An aspartate on a helix of the YolD-like protein from Acholeplasma laidlawii sits at the heart of this binding site, with nonpolar side chains and other acidic residues nearby. The binder is a nanobody, numbered sequentially like the target rather than by an antibody scheme.

Target: MRPYTDRGIIKYSPFDGLAGFVDMMQELRYRLNKKPKPELQEDKLEDMDRIMKSAIQDNKQVTIMYLDDGYVYEYKGFITKLDEINRLLFIDKIKYEINNVIDIIIE

Starting nanobody: QVQLVESGGGLVQAEGSLRLSCLVSGDIDSYGILGWYRQAPGKQREFVARISFFFRIDYADSVRGRFTISKDNSKKTLYLQMGSLQPEDTAVYYCRLKSGGVYWGQGTQVTVSS

Structure prediction before any mutation:
Amino acid sequence: MRPYTDRGIIKYSPFDGLAGFVDMMQELRYRLNKKPKPELQEDKLEDMDRIMKSAIQDNKQVTIMYLDDGYVYEYKGFITKLDEINRLLFIDKIKYEINNVIDIIIE
Amino acid sequence: QVQLVESGGGLVQAEGSLRLSCLVSGDIDSYGILGWYRQAPGKQREFVARISFFFRIDYADSVRGRFTISKDNSKKTLYLQMGSLQPEDTAVYYCRLKSGGVYWGQGTQVTVSS
Repeated sequence: MRPYTDRGIIKYSPFDGLAGFVDMMQELRYRLNKKPKPELQEDKLEDMDRIMKSAIQDNKQVTIMYLDDGYVYEYKGFITKLDEINRLLFIDKIKYEINNVIDIIIE
Repeated sequence: QVQLVESGGGLVQAEGSLRLSCLVSGDIDSYGILGWYRQAPGKQREFVARISFFFRIDYADSVRGRFTISKDNSKKTLYLQMGSLQPEDTAVYYCRLKSGGVYWGQGTQVTVSS
């Protein structure tokens, strides 16, 4: 009985191929689960503007939902600046592109 | 009374550019959604672009990347920069404000020749 120890076969271990396959499948799943930027209804846009105005005027904490590369995240904080020229919304120390913000609520 | 007055329309060659303006006047709260709509002959009026008070911008898919909406709150003026124009963009372009109610301008004709 002779063990099959061809050096070439050992060098191409299934784990190396599996790791590359797993990485490829993870990247594919990431790309396939991306969501497009939602088309917000006008009533929603008016509500978001009203909420932003109220939060700024009364210094209220907000939770925003924002889209980044097809995924939705949320953050809770205070609006500290609105940069109309660059269309940026600053929440605490973090800047967000206004068009990527898809929801805002007052806590 | 709110008035919307469009200007800047005209005849332009395909692949050309135009800039539309819409002056908003009257006694209104400035918190509203401004937008551009268009109506080609024999078709229903369709959305082109809009901008909210806090500068959220949306475009129709047919104009995305070619048209740019903007506004100047100090001049109470809404703009639409139209580039890479095609004959299919030929229409009457209307300015619209939604602020409690809906207000329309009279329209400005844009004609794109081939």

All structures and outcomes here are computed, so every statement about binding is a prediction and not a measurement. Each round makes replacements in the parent sequence, the best design so far, and is judged against it.

What happens with Y31→P/S52→F, in the binder's CDR1 and CDR2?

Prediction: The variant underperforms in silico and has no reliable pose. In the parent, Y31 rests against target K53 and S52 hydrogen-bonds to target D49, the central aspartate. Proline constrains the backbone and phenylalanine lacks a hydroxyl, so either could be responsible.

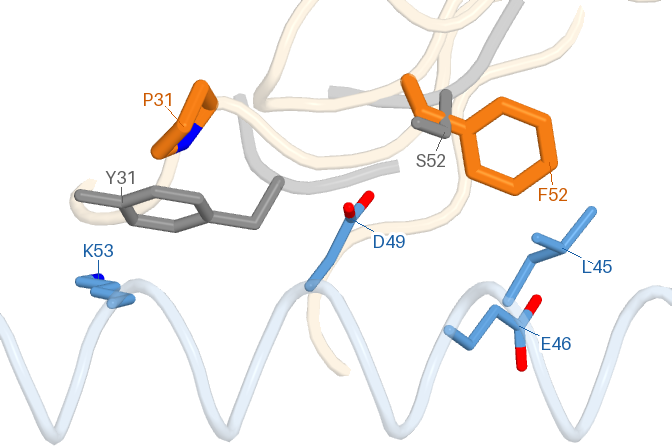
Y31→P/S52→F near target L45, E46, D49 and K53, with old side chains gray, new ones orange and target residues blue. Only one of the repeated predictions is pictured each time, with dashes for its possible hydrogen bonds; the description keeps to bonds found in a majority of the models.

How does Y59→L, in CDR2, fare?

Prediction: The modelled interaction is essentially unchanged. Neither side chain makes lasting contact with the target, which probably explains the indifference. The parent stays.

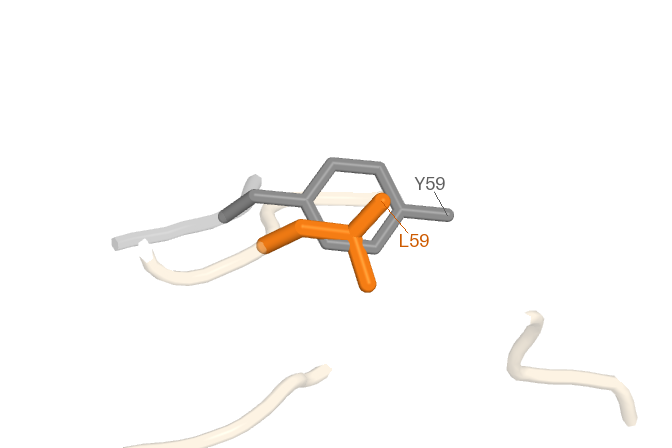
Y59→L, with no target residue near enough to be drawn.

What follows from S52→D/F54→Y, both in CDR2?

Prediction: The predicted effect is negative, and the pose becomes uncertain. Aspartate puts a negative charge where serine bonded to target D49. Tyrosine adds a hydroxyl to a ring that lay against target D49, M52, K53, I56 and L82. Charge repulsion and a poorly accommodated hydroxyl are both plausible causes.

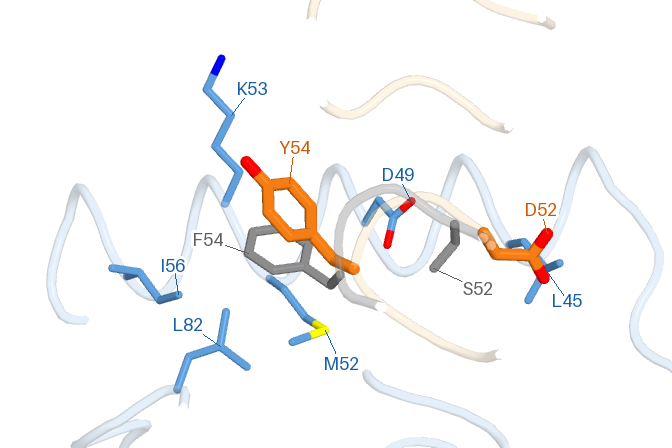
S52→D/F54→Y overlaid on the parent's pose, near target D49, M52, I56 and L82.

What does R56→I/D58→A do in the same loop?

Prediction: The modelled interaction gets stronger, and this becomes the parent sequence. Binder R56 touched target L40, L45 and N99 and bonded to the backbone of N99 and V101. Isoleucine instead meets target L45, M48 and M52, a good nonpolar match. A58 lies against target L40, whereas D58 only grazed L45.

Elsewhere, binder F47, R50 and S52 gain contact with target E39, Q41 and L45, respectively. Binder I57 lets go of target R87 and N99, and K98 loses its salt bridge to target D43. Better nonpolar packing may outweigh these losses, but neither replacement can be credited alone.

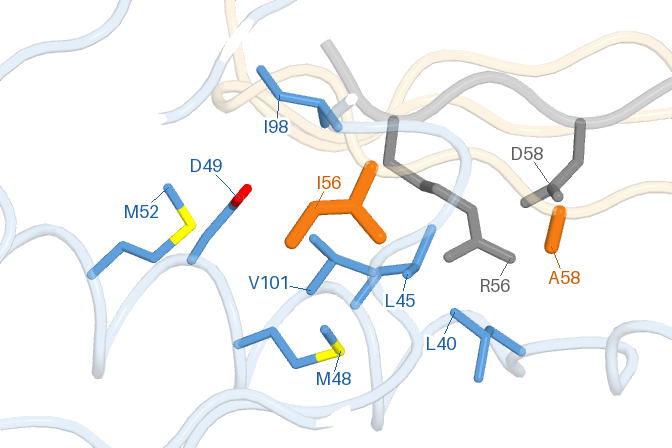
R56→I/D58→A near target L40, L45, M48 and M52.

How does the target respond to F55→Y, in CDR2?

Prediction: The replacement is predicted to be tolerated, with no clear gain. Phenylalanine touches target E84 and I98. Tyrosine stays against E84 and hydrogen-bonds to it but leaves I98, perhaps an even trade. The parent keeps F55.

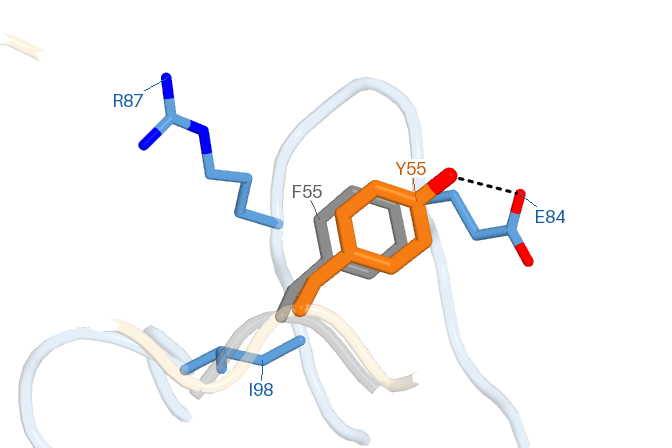
F55→Y near target E84, R87 and I98.

What comes of R50→Y, in CDR2?

Prediction: The variant underperforms badly in silico, with no dependable pose. Binder R50 bonds to the backbone of target L40 and runs along Q41, E42 and L45. A rigid, neutral ring probably cannot reproduce arginine's reach and bonding on this acidic surface.

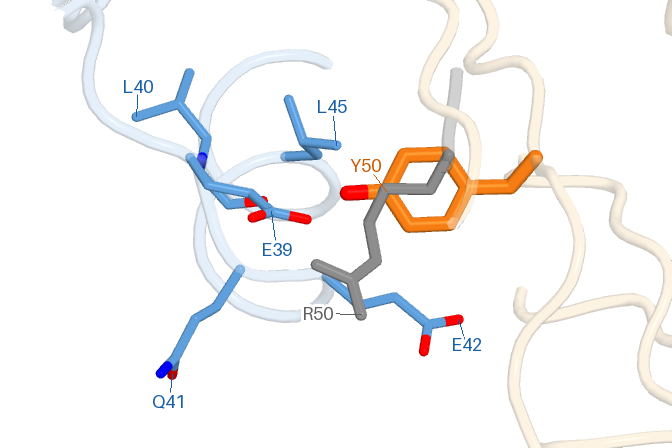
R50→Y near target L40, Q41, E42 and L45.

What is the effect of K98→H, in CDR3?

Prediction: The modelled interaction gets much weaker, and no pose can be trusted. Binder K98 lies against target E42 and E46 and forms a salt bridge with E46. Histidine is shorter and mostly uncharged, so it likely cannot sustain that pairing.

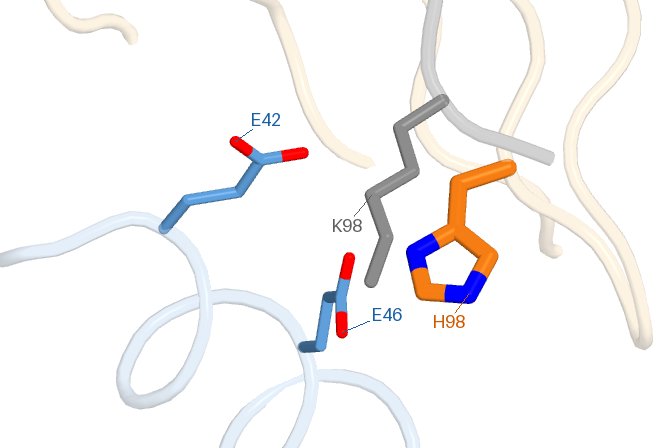
K98→H near target E42 and E46.

How does F54→L fare?

Prediction: It is predicted to be very damaging, leaving the pose unresolved. The F54 ring spans target M52, K53, I56 and L82 beside D49. Leucine is also nonpolar, which suggests that this patch needs the ring's size and shape as well.

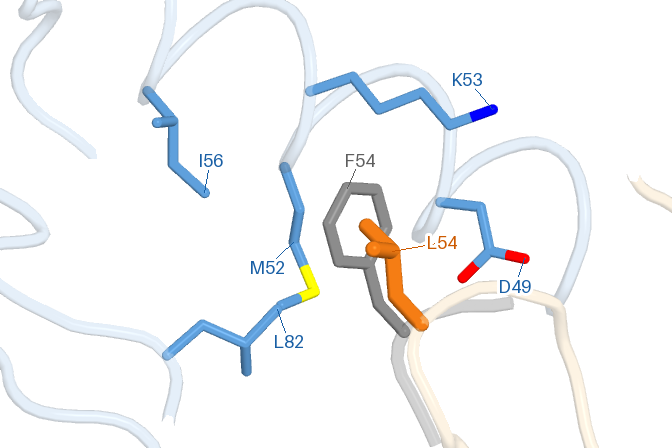
F54→L near target D49, M52, K53, I56 and L82.

What happens with I57→T, in CDR2?

Prediction: This variant outperforms the parent in silico and takes its place. The backbone hydrogen bond to target K37 remains, and threonine adds a hydrogen bond to target N99. Its hydroxyl likely supplies the gain while the branched shape is preserved.

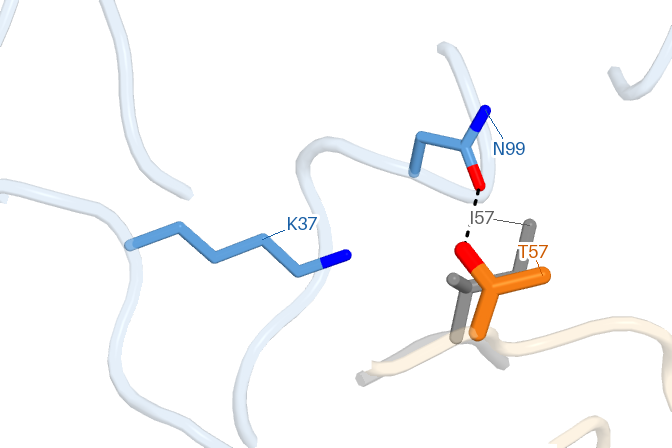
I57→T near target K37 and N99.

What follows from S52→L/F53→H, in CDR2?

Prediction: The predicted effect is strongly negative, with no convincing pose. Binder S52 touches target L45 and bonds to D49, while F53 bonds to D49 through its backbone. Histidine could in principle keep that backbone bond, whereas leucine cannot replace a hydroxyl. This casts suspicion on S52→L without isolating it.

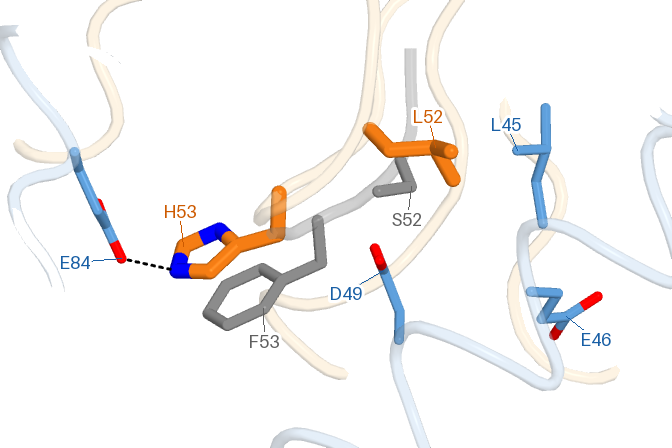
S52→L/F53→H near target L45, E46, D49 and E84.

What does F53→L/I56→T do?

Prediction: The modelled interaction weakens sharply. L53 keeps the backbone bond to target D49 and also rests against it. Binder I56, which touches target L45, M48 and I98 in this parent, gives way to a threonine that reaches only L45. Binder F54 also loses target I56. Thinner nonpolar packing is a likely cause, though F53→L may contribute.

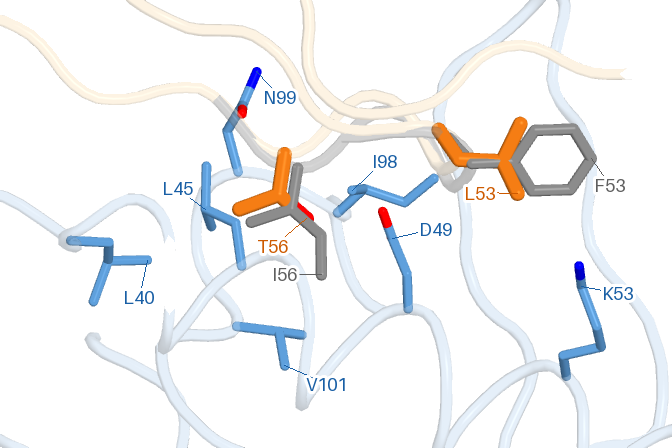
F53→L/I56→T near target L45, D49, K53 and I98.

How does F53→L/F54→L compare with the parent?

Prediction: It underperforms by a wide margin in silico. Both backbone bonds to target D49 survive, and L54 still meets D49, M52 and L82, but it no longer reaches target K53 or I56. Together with the result for F54→L alone, this suggests that leucine covers too little of the patch.

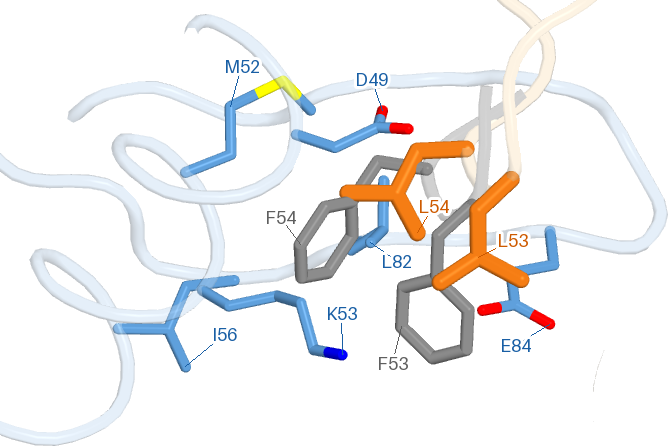
F53→L/F54→L near target D49, M52, K53, I56 and L82.

What comes of F54→R?

Prediction: Severe damage is predicted, and the model finds no reliable pose. Arginine might seem to suit target D49, but it replaces a ring lying on target M52, I56 and L82. A flexible, charged side chain is probably a poor fit there, especially beside target K53.

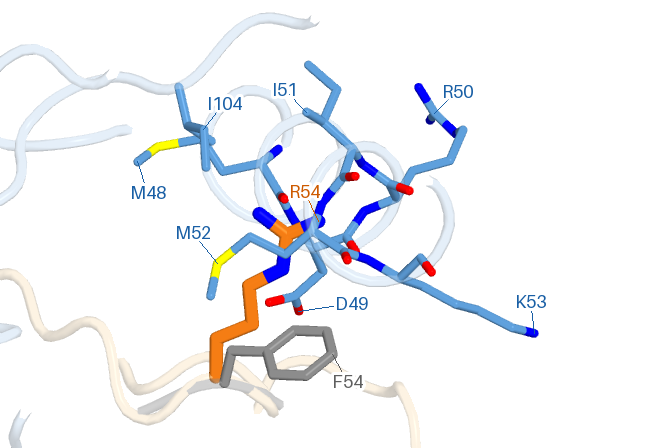
F54→R overlaid on the parent's pose, near target M48, D49, M52 and K53.

What is the effect of I33→N/S52→K, in CDR1 and CDR2?

Prediction: The modelled interaction is far weaker and the pose is in doubt. Binder I33 sits against target E42, L45 and E46, and asparagine offers less nonpolar surface. Lysine complements target D49 in charge but may be too long for serine's place. Their effects cannot be separated.

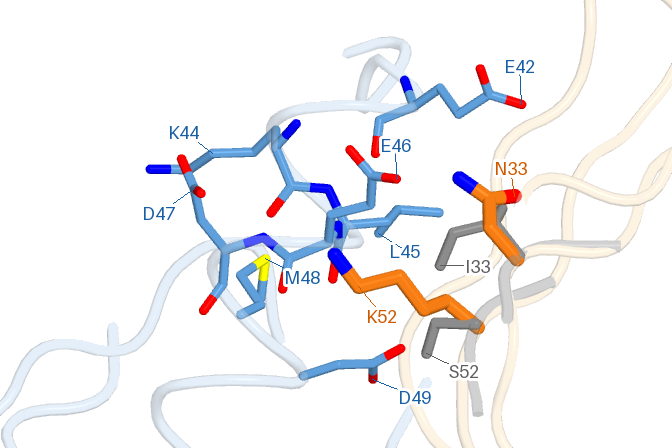
I33→N/S52→K overlaid on the parent's pose, near target E42, L45, E46 and D49.

How does Y31→W/F55→Y fare?

Prediction: The pair is predicted to be advantageous and enters the parent sequence. W31 presents a broader ring to target K53, the residue Y31 touched. Y55 keeps target E84 and exchanges I98 for R87. Binder T57 gains packing against target N99, while K98 loses packing against E46 but keeps the salt bridge. F55→Y was neutral in an earlier parent, which hints at a role for tryptophan, although Y31→W is not tested alone.

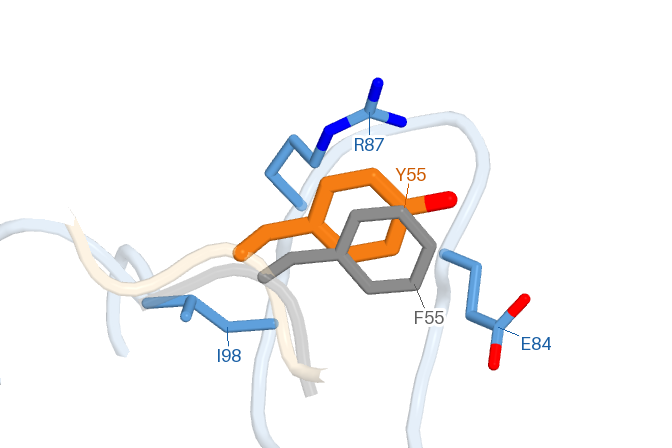
The F55→Y replacement near target E84, R87 and I98.

What happens with F54→I/Y59→W?

Prediction: The predicted effect is heavily negative. Binder I54 retains the backbone bond to target D49 and touches M52 and L82, but stops packing against target D49, K53 and I56. W59, like Y59, only brushes target E39, and binder K98 regains packing against E46. Losing the ring at position 54 is the likelier cause.

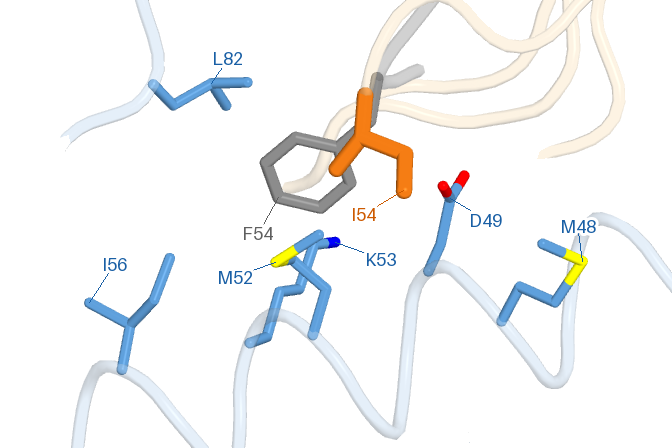
The F54→I replacement near target D49, M52, K53, I56 and L82.

The best design overall carries Y31→W/F55→Y/R56→I/I57→T/D58→A. It far outperforms the starting nanobody in silico, and its interface is modelled with confidence.

Final nanobody: QVQLVESGGGLVQAEGSLRLSCLVSGDIDSWGILGWYRQAPGKQREFVARISFFYITAYADSVRGRFTISKDNSKKTLYLQMGSLQPEDTAVYYCRLKSGGVYWGQGTQVTVSS

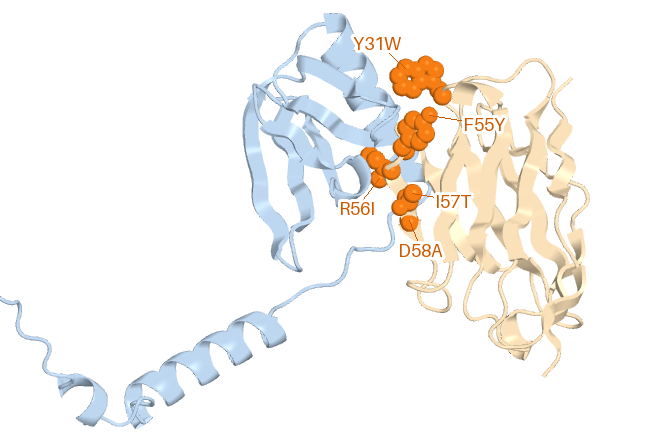
The final complex, with the target pale blue, the binder pale orange and side chains that differ from the start shown as orange spheres.

The predictions favor a binder whose CDR2 holds target D49 through a small serine at 52 and the backbone of 53 and 54, with phenylalanine at 54 covering target M52, K53, I56 and L82. Around target L45 and L40, they favor nonpolar I33, I56 and A58, although these are only tested in paired replacements. Binder T57 supplies a hydroxyl for target N99, and aromatic rings at 31 and 55 suit target K53 and E84. The acidic stretch at target E42 and E46 calls for long, positive side chains, provided by R50, R96 and K98, of which R96 is never varied.

The predictions argue against aliphatic or charged residues at binder position 54 and against giving up R50 or K98. Bulk or charge at 52 and threonine at 56 also look unfavorable, on evidence from paired replacements only. Position 59 appears to contribute little.